# Designing a nanobody against a RelE/ParE family toxin

The target is a type II toxin-antitoxin system RelE/ParE family toxin from Actinomycetes.

Target sequence: MSDWTWEYNPDADNVVGDLPDLHRRDVEDLARRIAEAVGVRRIGHPFDIQESASGVKTHAEGSVMIWYQEDYRDDVVLILRVQHYLAPAAAPDRED

Starting nanobody, numbered sequentially like the target: QVQLQESGGGLVQPGGSLRLSCAASGSISSFDALGWYRQAPGKQREQVATIFNNGATVYADSVKGRFTISRDNAKNTVYLQMNSLKPEDTAVYYCNADRWSLRRGETNSWGQGTQVTVSS

Predicted complex (target, then binder):
């Protein structure tokens, strides 16, 4: 059984470099779940040389959207872009 | 490039309602996310509500339960229903459409904004 993994493409700095660490952890948990789901869906699916990757797919969860691609040659989910669609509410200034 | 035009703003008393519309010059069904933002004087622009291509919605905590985002793909229009308006909702409201692709990267379209004023 193929073990699907995930990775940032081109790299983490380009995809999530502007995200706080807490938000990056949430993205990476989501990426792992996407890769697991793809791996289950692809069980028994032979590699097709004419379709080495999916088109761009999206996954929205909470306030985050992830754009990704399924790479069937390497059994990897490529995380292409991450966007947060809500800013956190501003903290009160009484916090020091 | 899609053009967005907001309408429906105005002056309203606290507790009142307004419905904002954002008309697009082209199809909105191909965008990944459609949203409303607002900017009050002296503040940074903030996100208010987003509707994703899968139909899921998300709201800023300050507007949850009072505001509802929706879309009508046949009319290429995004709506923001604003109920129980408060003075702190006073701002210019902007519509945004976000799409990303491998070929073009990020493509964001913004409207010109519509003023909402909540005052007694």
């Amino acid at each position: 059984m193929s073990d699907w993994t995930w990775e940032y493409n081109p790299d983490a700095d380009n995809v999530v470099g502007d995200l706080p660490d807490l938000h990056r952890r949430d993205v990476e948990d989501l990426a792992r779940r996407i890769a697991e789901a793809v791996g289950v869906r692809r069980i028994g699916h032979p590699f097709d040389i004419q379709e080495s990757a999916s088109g761009v797919k999206t996954h929205a969860e909470g306030s985050v959207m992830i754009w990704y691609q399924e790479d069937y040659r390497d059994d990897v989910v490529l995380i292409l872009r991450v966007q947060h669609y809500l800013a956190p509410a501003a903290a009160p200034d009484r916090e020091d | 490039q899609v053009q967005l035009q907001e309408s429906g703003g105005g002056l309203v008393q606290p507790g009142g309602s307004l419905r904002l519309s954002c008309a697009a010059s082209g199809s909105i069904s191909s965008f990944d996310a459609l949203g409303w933002y607002r900017q009050a004087p002296g503040k940074q622009r903030e996100q208010v509500a987003t509707i994703f291509n899968n139909g899921a919605t998300v709201y800023a905590d300050s507007v949850k339960g009072r505001f509802t985002i929706s879309r009508d793909n046949a009319k290429n229009t995004v709506y923001l229903q604003m109920n129980s308006l408060k003075p702190e909702d006073t701002a210019v409201y902007y519509c945004n459409a976000d799409r990303w692709s491998l070929r073009r990267g990020e493509t964001n379209s913004w409207g010109q904004g519509t003023q909402v004023t909540v005052s007694s």

Nothing here has been tested at the bench: all structures and effects on binding are a model's predictions.

## The surface around the target's W67 and Y85

What does A33→V do? In the starting nanobody, A33 sits in CDR1 and rests against the target's Y85.

It brings a predicted gain and is carried forward. The valine keeps Y85 and also reaches the target's M65 and W67. Nearby, the binder's D32 trades the target's M65 for T58, and the binder's F52 picks up the target's S63. Two extra methyl groups probably fill space between hydrophobic side chains that alanine leaves open.

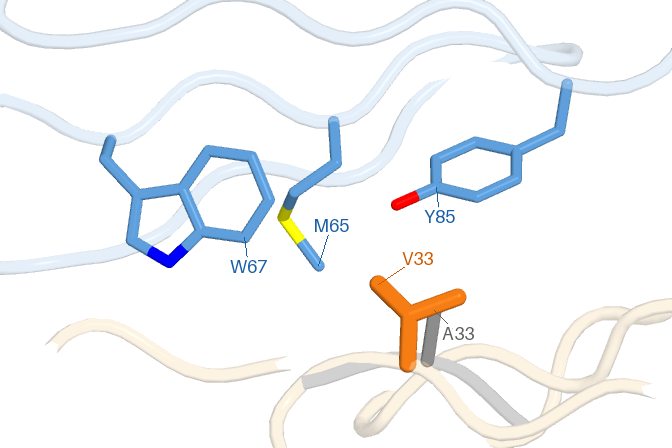
A33→V beside the target's M65, W67 and Y85, with the old side chain in gray, the new one in orange and target residues in blue. Each close-up shows one of several predicted models, with close polar atoms joined by dashes; a bond that most other predictions lack is treated as absent in the text.

How about adding A56→N + W100→F? The binder's A56, in CDR2, has no steady contact with the target, while its W100, in CDR3, lies against the target's V56, W67, L80 and R81.

The model predicts a gain, so both changes join the best design so far. F100 keeps all four of tryptophan's partners, and N56 only grazes the target's A60. A smaller ring may fit this largely hydrophobic patch more easily, but the contacts hardly change, and neither substitution can take the credit alone.

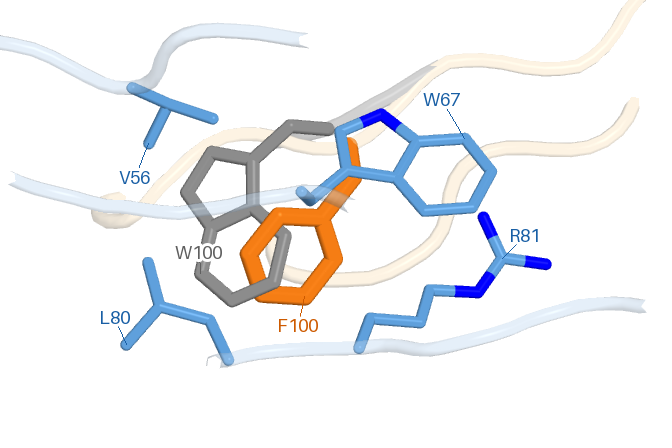
W100→F among the target's V56, W67, L80 and R81.

## CDR2 and its neighbors

What happens with F52→Y + F100→M? The binder's F52, in CDR2, nestles against the target's A60, S63, M65 and Y85, and F100 covers the target's V56, W67, L80 and R81.

The result is a large predicted loss, and the pair is dropped. The model cannot place this variant reliably, so there are no new contacts to read. Tyrosine may push a hydroxyl into a snug site, and flexible methionine lacks the flat face of a ring. Either could be responsible.

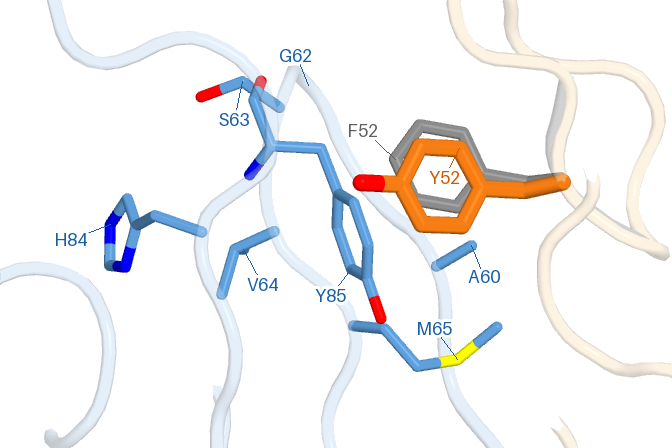
F52→Y overlaid on the earlier design's pose, near target residues including A60, S63, M65 and Y85.

And D32→G + T50→Y? In CDR1, D32 touches the target's T58 and W67 and forms a hydrogen bond with W67. In CDR2, T50 leans on the target's Y85.

This pair is set aside after a large predicted loss. G32 gives up aspartate's contacts and merely brushes the target's M65, while Y50 meets the target's Y85 and L86. The binder's L102 gains the target's L80, but its V33 loses W67 and its framework residue Q47 loses Y85. The missing hydrogen bond could be costly, or the bulky tyrosine could be displacing its neighbors.

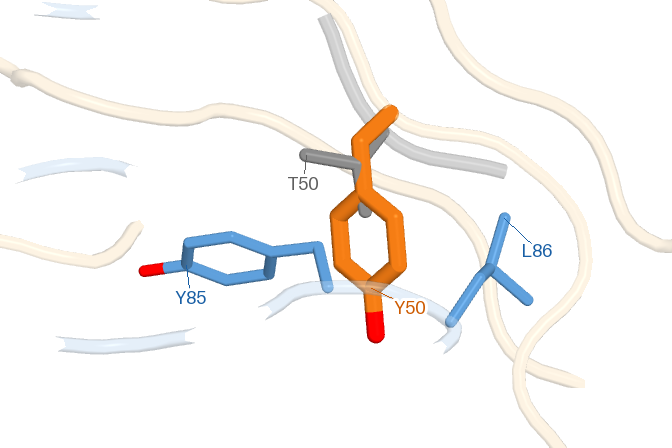
T50→Y next to the target's Y85 and L86.

Does Y59→F make a difference? The binder's Y59 lies in CDR2, in only glancing contact with the target's L86.

Predicted binding is essentially unchanged, and the best design so far keeps its tyrosine. F59 skims L86 in the same way, which suggests that the hydroxyl contributes little at this edge of the interface.

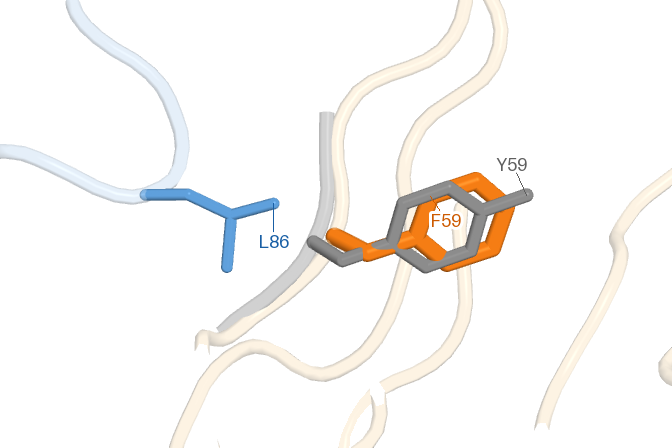
Y59→F near the target's L86.

What comes of F52→Y + E106→Q? The binder's F52 contacts the target's A60, S63, M65 and Y85, and its E106, in CDR3, lies along the target's R81 and forms a salt bridge with it.

A large predicted loss rules out the pair, and no dependable pose emerges. Glutamine has roughly glutamate's shape but no charge, so it cannot keep the salt bridge. Tyrosine at 52 has now appeared in two large losses, which casts suspicion on it, though each time it has had company.

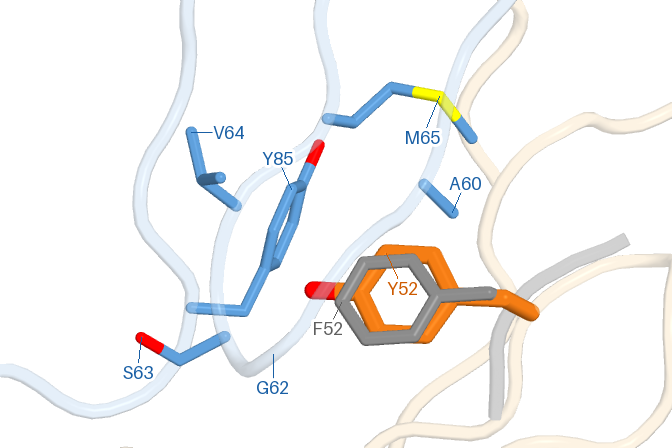
F52→Y superimposed on the earlier design's pose, with the target's A60, G62, S63, V64, M65 and Y85.

## CDR3 and the target's R81

What follows from D98→Y + L102→I? Both positions are in CDR3. D98 forms a salt bridge with the target's R81 and a hydrogen bond with its Y85, while L102 touches the target's V56.

The prediction comes out about level, and neither change is kept. Y98 settles against the target's W67, R81 and Q83, hydrogen-bonding to the latter two, and I102 reaches both V56 and L80. Meanwhile the binder's D32 slips off the target's T58, and its E106 no longer lies snugly along R81. The new contacts may simply offset the old ones, which hints that position 98 can do without a negative charge.

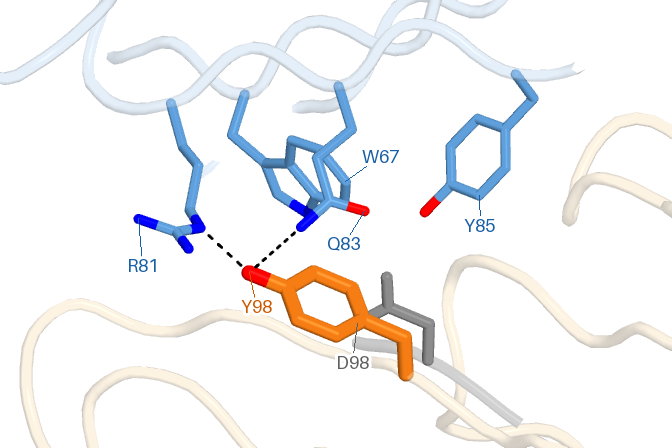
D98→Y with the target's W67, R81, Q83 and Y85.

How does the design respond to F52→H + D98→P + R99→K + L102→Y? F52 sits against the target's A60, S63, M65 and Y85, and D98 bonds to its R81 and Y85. In CDR3, R99 just brushes the target's R81, and L102 meets its V56.

The predicted loss is large, with no trustworthy pose, and all four are discarded. Histidine makes position 52 more polar, proline removes a salt bridge and constrains the backbone, and tyrosine adds bulk at 102. With so much altered at once, the cause cannot be singled out.

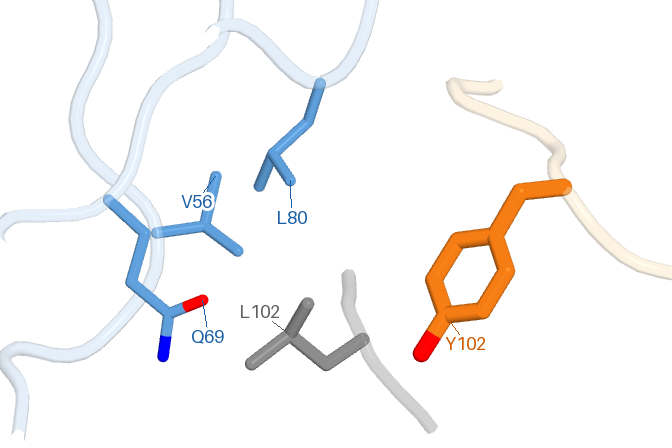
L102→Y laid onto the earlier design's pose, near the target's V56, Q69 and L80.

## The site around the target's A60 and M65

What is the effect of D32→Y + F52→W? The binder's D32 touches the target's T58 and hydrogen-bonds to its W67, and F52 occupies the site formed by the target's A60, S63, M65 and Y85.

Together they produce a large predicted loss and are left behind. The model finds no convincing arrangement for the complex. Both replacements are bigger than the originals, so crowding is plausible at either position.

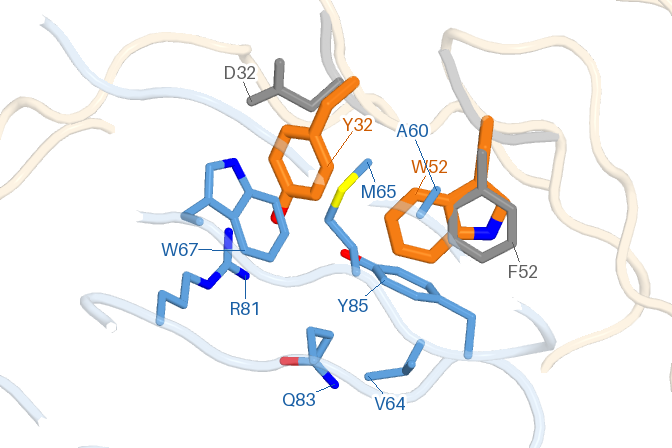
D32→Y + F52→W overlaid on the earlier design's pose, among target residues including A60, M65, W67 and Y85.

What about F52→T + Y59→F? Here the ring that contacts the target's A60, S63, M65 and Y85 becomes a small polar side chain, and the tyrosine that skims the target's L86 sheds its hydroxyl.

The variant shows a large predicted loss, lacks a reliable pose and is not kept. Since Y59→F is neutral by itself, threonine at 52 is the likely cause. It is probably too short to span the surface that phenylalanine covers. Taken with the tyrosine, histidine and tryptophan variants, this suggests a site that is particular about both size and polarity.

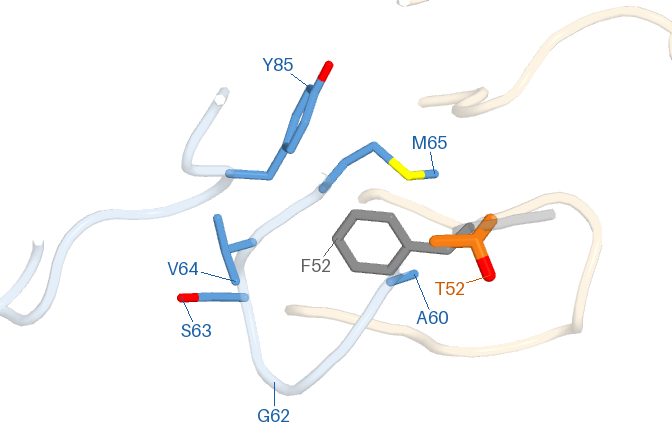
F52→T placed on the earlier design's pose, beside target residues including A60, S63, M65 and Y85.

## CDR3 near the target's V56 and L80

Do R99→K + S101→T shift anything? In the binder's CDR3, R99 makes only light contact with the target's R81, as S101 does with the target's V56.

There is no appreciable predicted gain or loss, so the best design so far stands. K99 and T101 graze the same partners. Both swaps preserve the side chain's general chemistry, at positions that seem to contribute little directly.

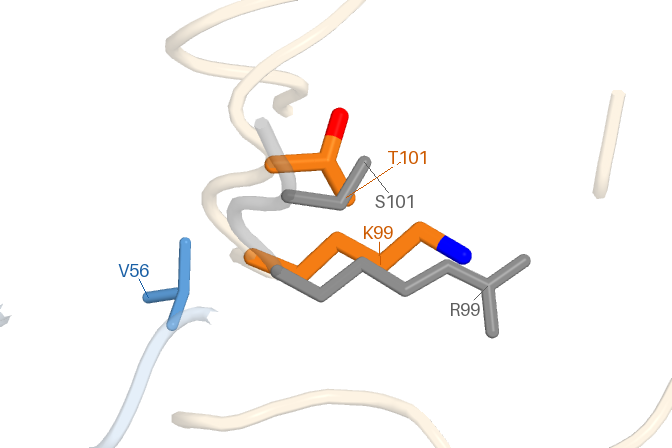
R99→K + S101→T near the target's V56.

How does F100→Y fare? The binder's F100 rests on the target's V56, W67, L80 and R81.

It is a draw in the predictions, and phenylalanine stays. Y100 holds the same four partners, so there appears to be room for a hydroxyl but no reward for it. Tryptophan, phenylalanine and tyrosine all make these contacts, pointing to the aromatic ring as the useful feature.

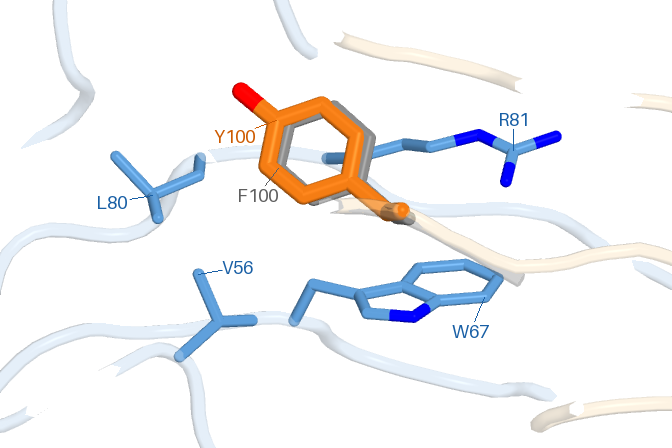
F100→Y against the target's V56, W67, L80 and R81.

## The loops around the target's T58, W67 and R81

Where does V33→M + N53→T lead? The binder's V33 fits against the target's M65, W67 and Y85, and its N53, in CDR2, hydrogen-bonds to the target's T58.

It leads to a large predicted loss, and the pair goes no further. The pose is too uncertain to interpret. Methionine may be too long for the space valine fills, or threonine too short to keep asparagine's hydrogen bond.

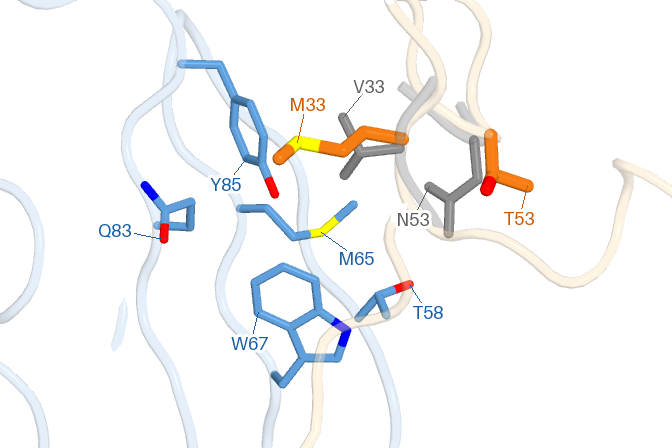
V33→M + N53→T superimposed on the earlier design's pose, with the target's T58, M65, W67, Q83 and Y85.

What do D32→H + N56→T + D98→F + L102→G do together? D32 contacts the target's T58 and hydrogen-bonds to its W67, and N56 grazes its A60. D98 bonds to the target's R81 and Y85, and L102 touches its V56.

They deliver a predicted gain, making this the best design so far. H32 preserves both of aspartate's contacts, including the hydrogen bond, and F98 lies against the target's W67 and R81. T56 only brushes the target's G62, and G102 its V56. The binder's F100 loses the target's V56, and its E106 keeps the salt bridge to R81 but less of the close contact.

An aromatic face can pair well with both tryptophan and arginine, so F98 is a plausible contributor. Still, this trial cannot divide the credit among the four changes.

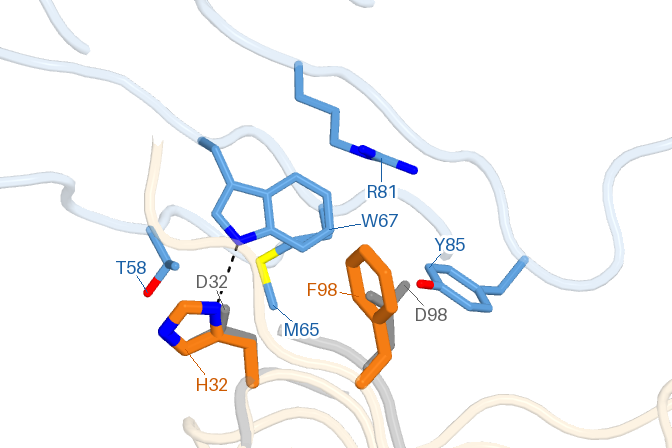
D32→H + D98→F among the target's T58, M65, W67, R81 and Y85.

What does G102→Y do to this design? The binder's G102 has no side chain and only a faint contact with the target's V56.

The outcome is a predicted loss, so glycine remains. Y102 does reach the target's V56 and L80, which means the contacts alone do not explain the result. Leucine and isoleucine have both been accommodated here in earlier designs, so perhaps the large ring strains the loop.

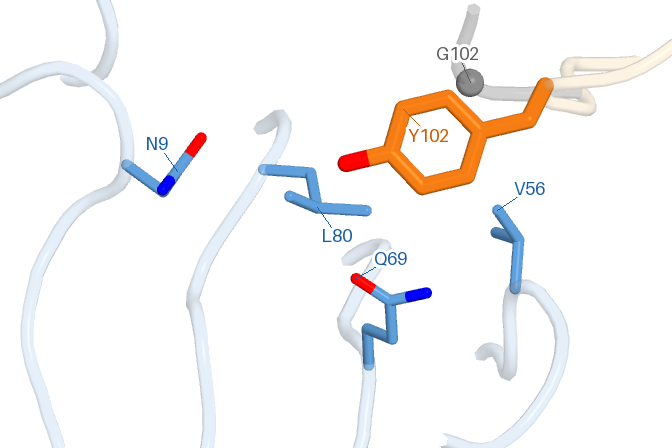
G102→Y near the target's N9, V56, Q69 and L80.

And F98→G? The binder's F98 presents its ring to the target's W67 and R81.

This single change causes a large predicted loss and is not kept. The model can no longer settle on a pose. Aspartate, tyrosine and phenylalanine at 98 each engage R81, whereas glycine has no side chain to offer and may also loosen CDR3. The position evidently matters in the model, though that does not show that phenylalanine alone drove the earlier gain.

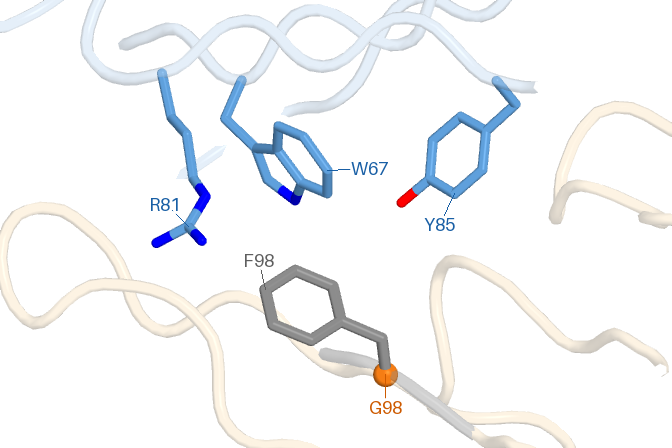
F98→G laid onto the earlier design's pose, with the target's W67, R81 and Y85.

## What this target wants from a binder

The best design overall carries D32→H + A33→V + A56→T + D98→F + W100→F + L102→G. It shows a large predicted gain over the starting nanobody, and its interface is modelled with confidence.

Final sequence: QVQLQESGGGLVQPGGSLRLSCAASGSISSFHVLGWYRQAPGKQREQVATIFNNGTTVYADSVKGRFTISRDNAKNTVYLQMNSLKPEDTAVYYCNAFRFSGRRGETNSWGQGTQVTVSS

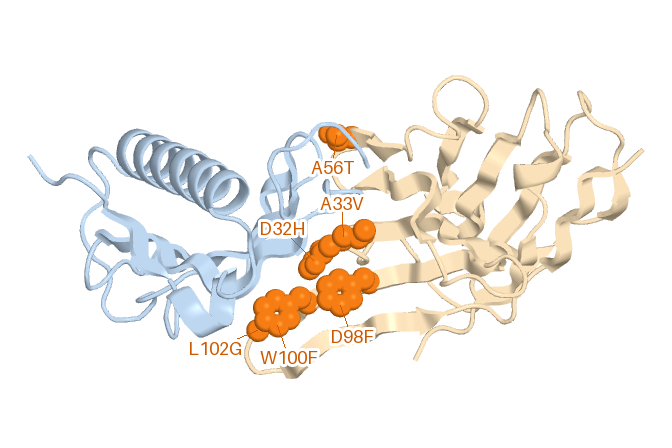
The whole final complex, with the target in pale blue, the binder in pale orange and side chains that differ from the start as orange spheres.

The predictions favor hydrophobic and aromatic cover for the target's W67, L80, R81 and Y85. On the binder, that means a compact valine at 33 against W67 and Y85, and an aromatic ring at 100 over W67, L80 and R81. Position 98 needs a side chain that engages R81, with phenylalanine in the best design. Phenylalanine is also favored at 52, where it spans the target's A60, S63, V64, M65 and Y85. Every variant that replaces it shows a large predicted loss, although each includes other changes.

Polar contacts surround this core. The binder's H32 hydrogen-bonds to the target's W67, N53 to T58, N54 to the backbone of A60 and Q47 to the backbone of L86, while E106 forms a salt bridge with R81. The binder's T50 supports the target's Y85, and its V58 meets S63 and L86. These are sensible to preserve, though none is tested alone. Binder positions 59, 99 and 101 accept conservative swaps with no predicted benefit.

The predictions argue most directly against glycine at 98, tyrosine at 102 and replacing F52. Changes that appear only in losing combinations, including glycine or tyrosine at 32, methionine at 33 or 100, and tyrosine at 50, also call for caution.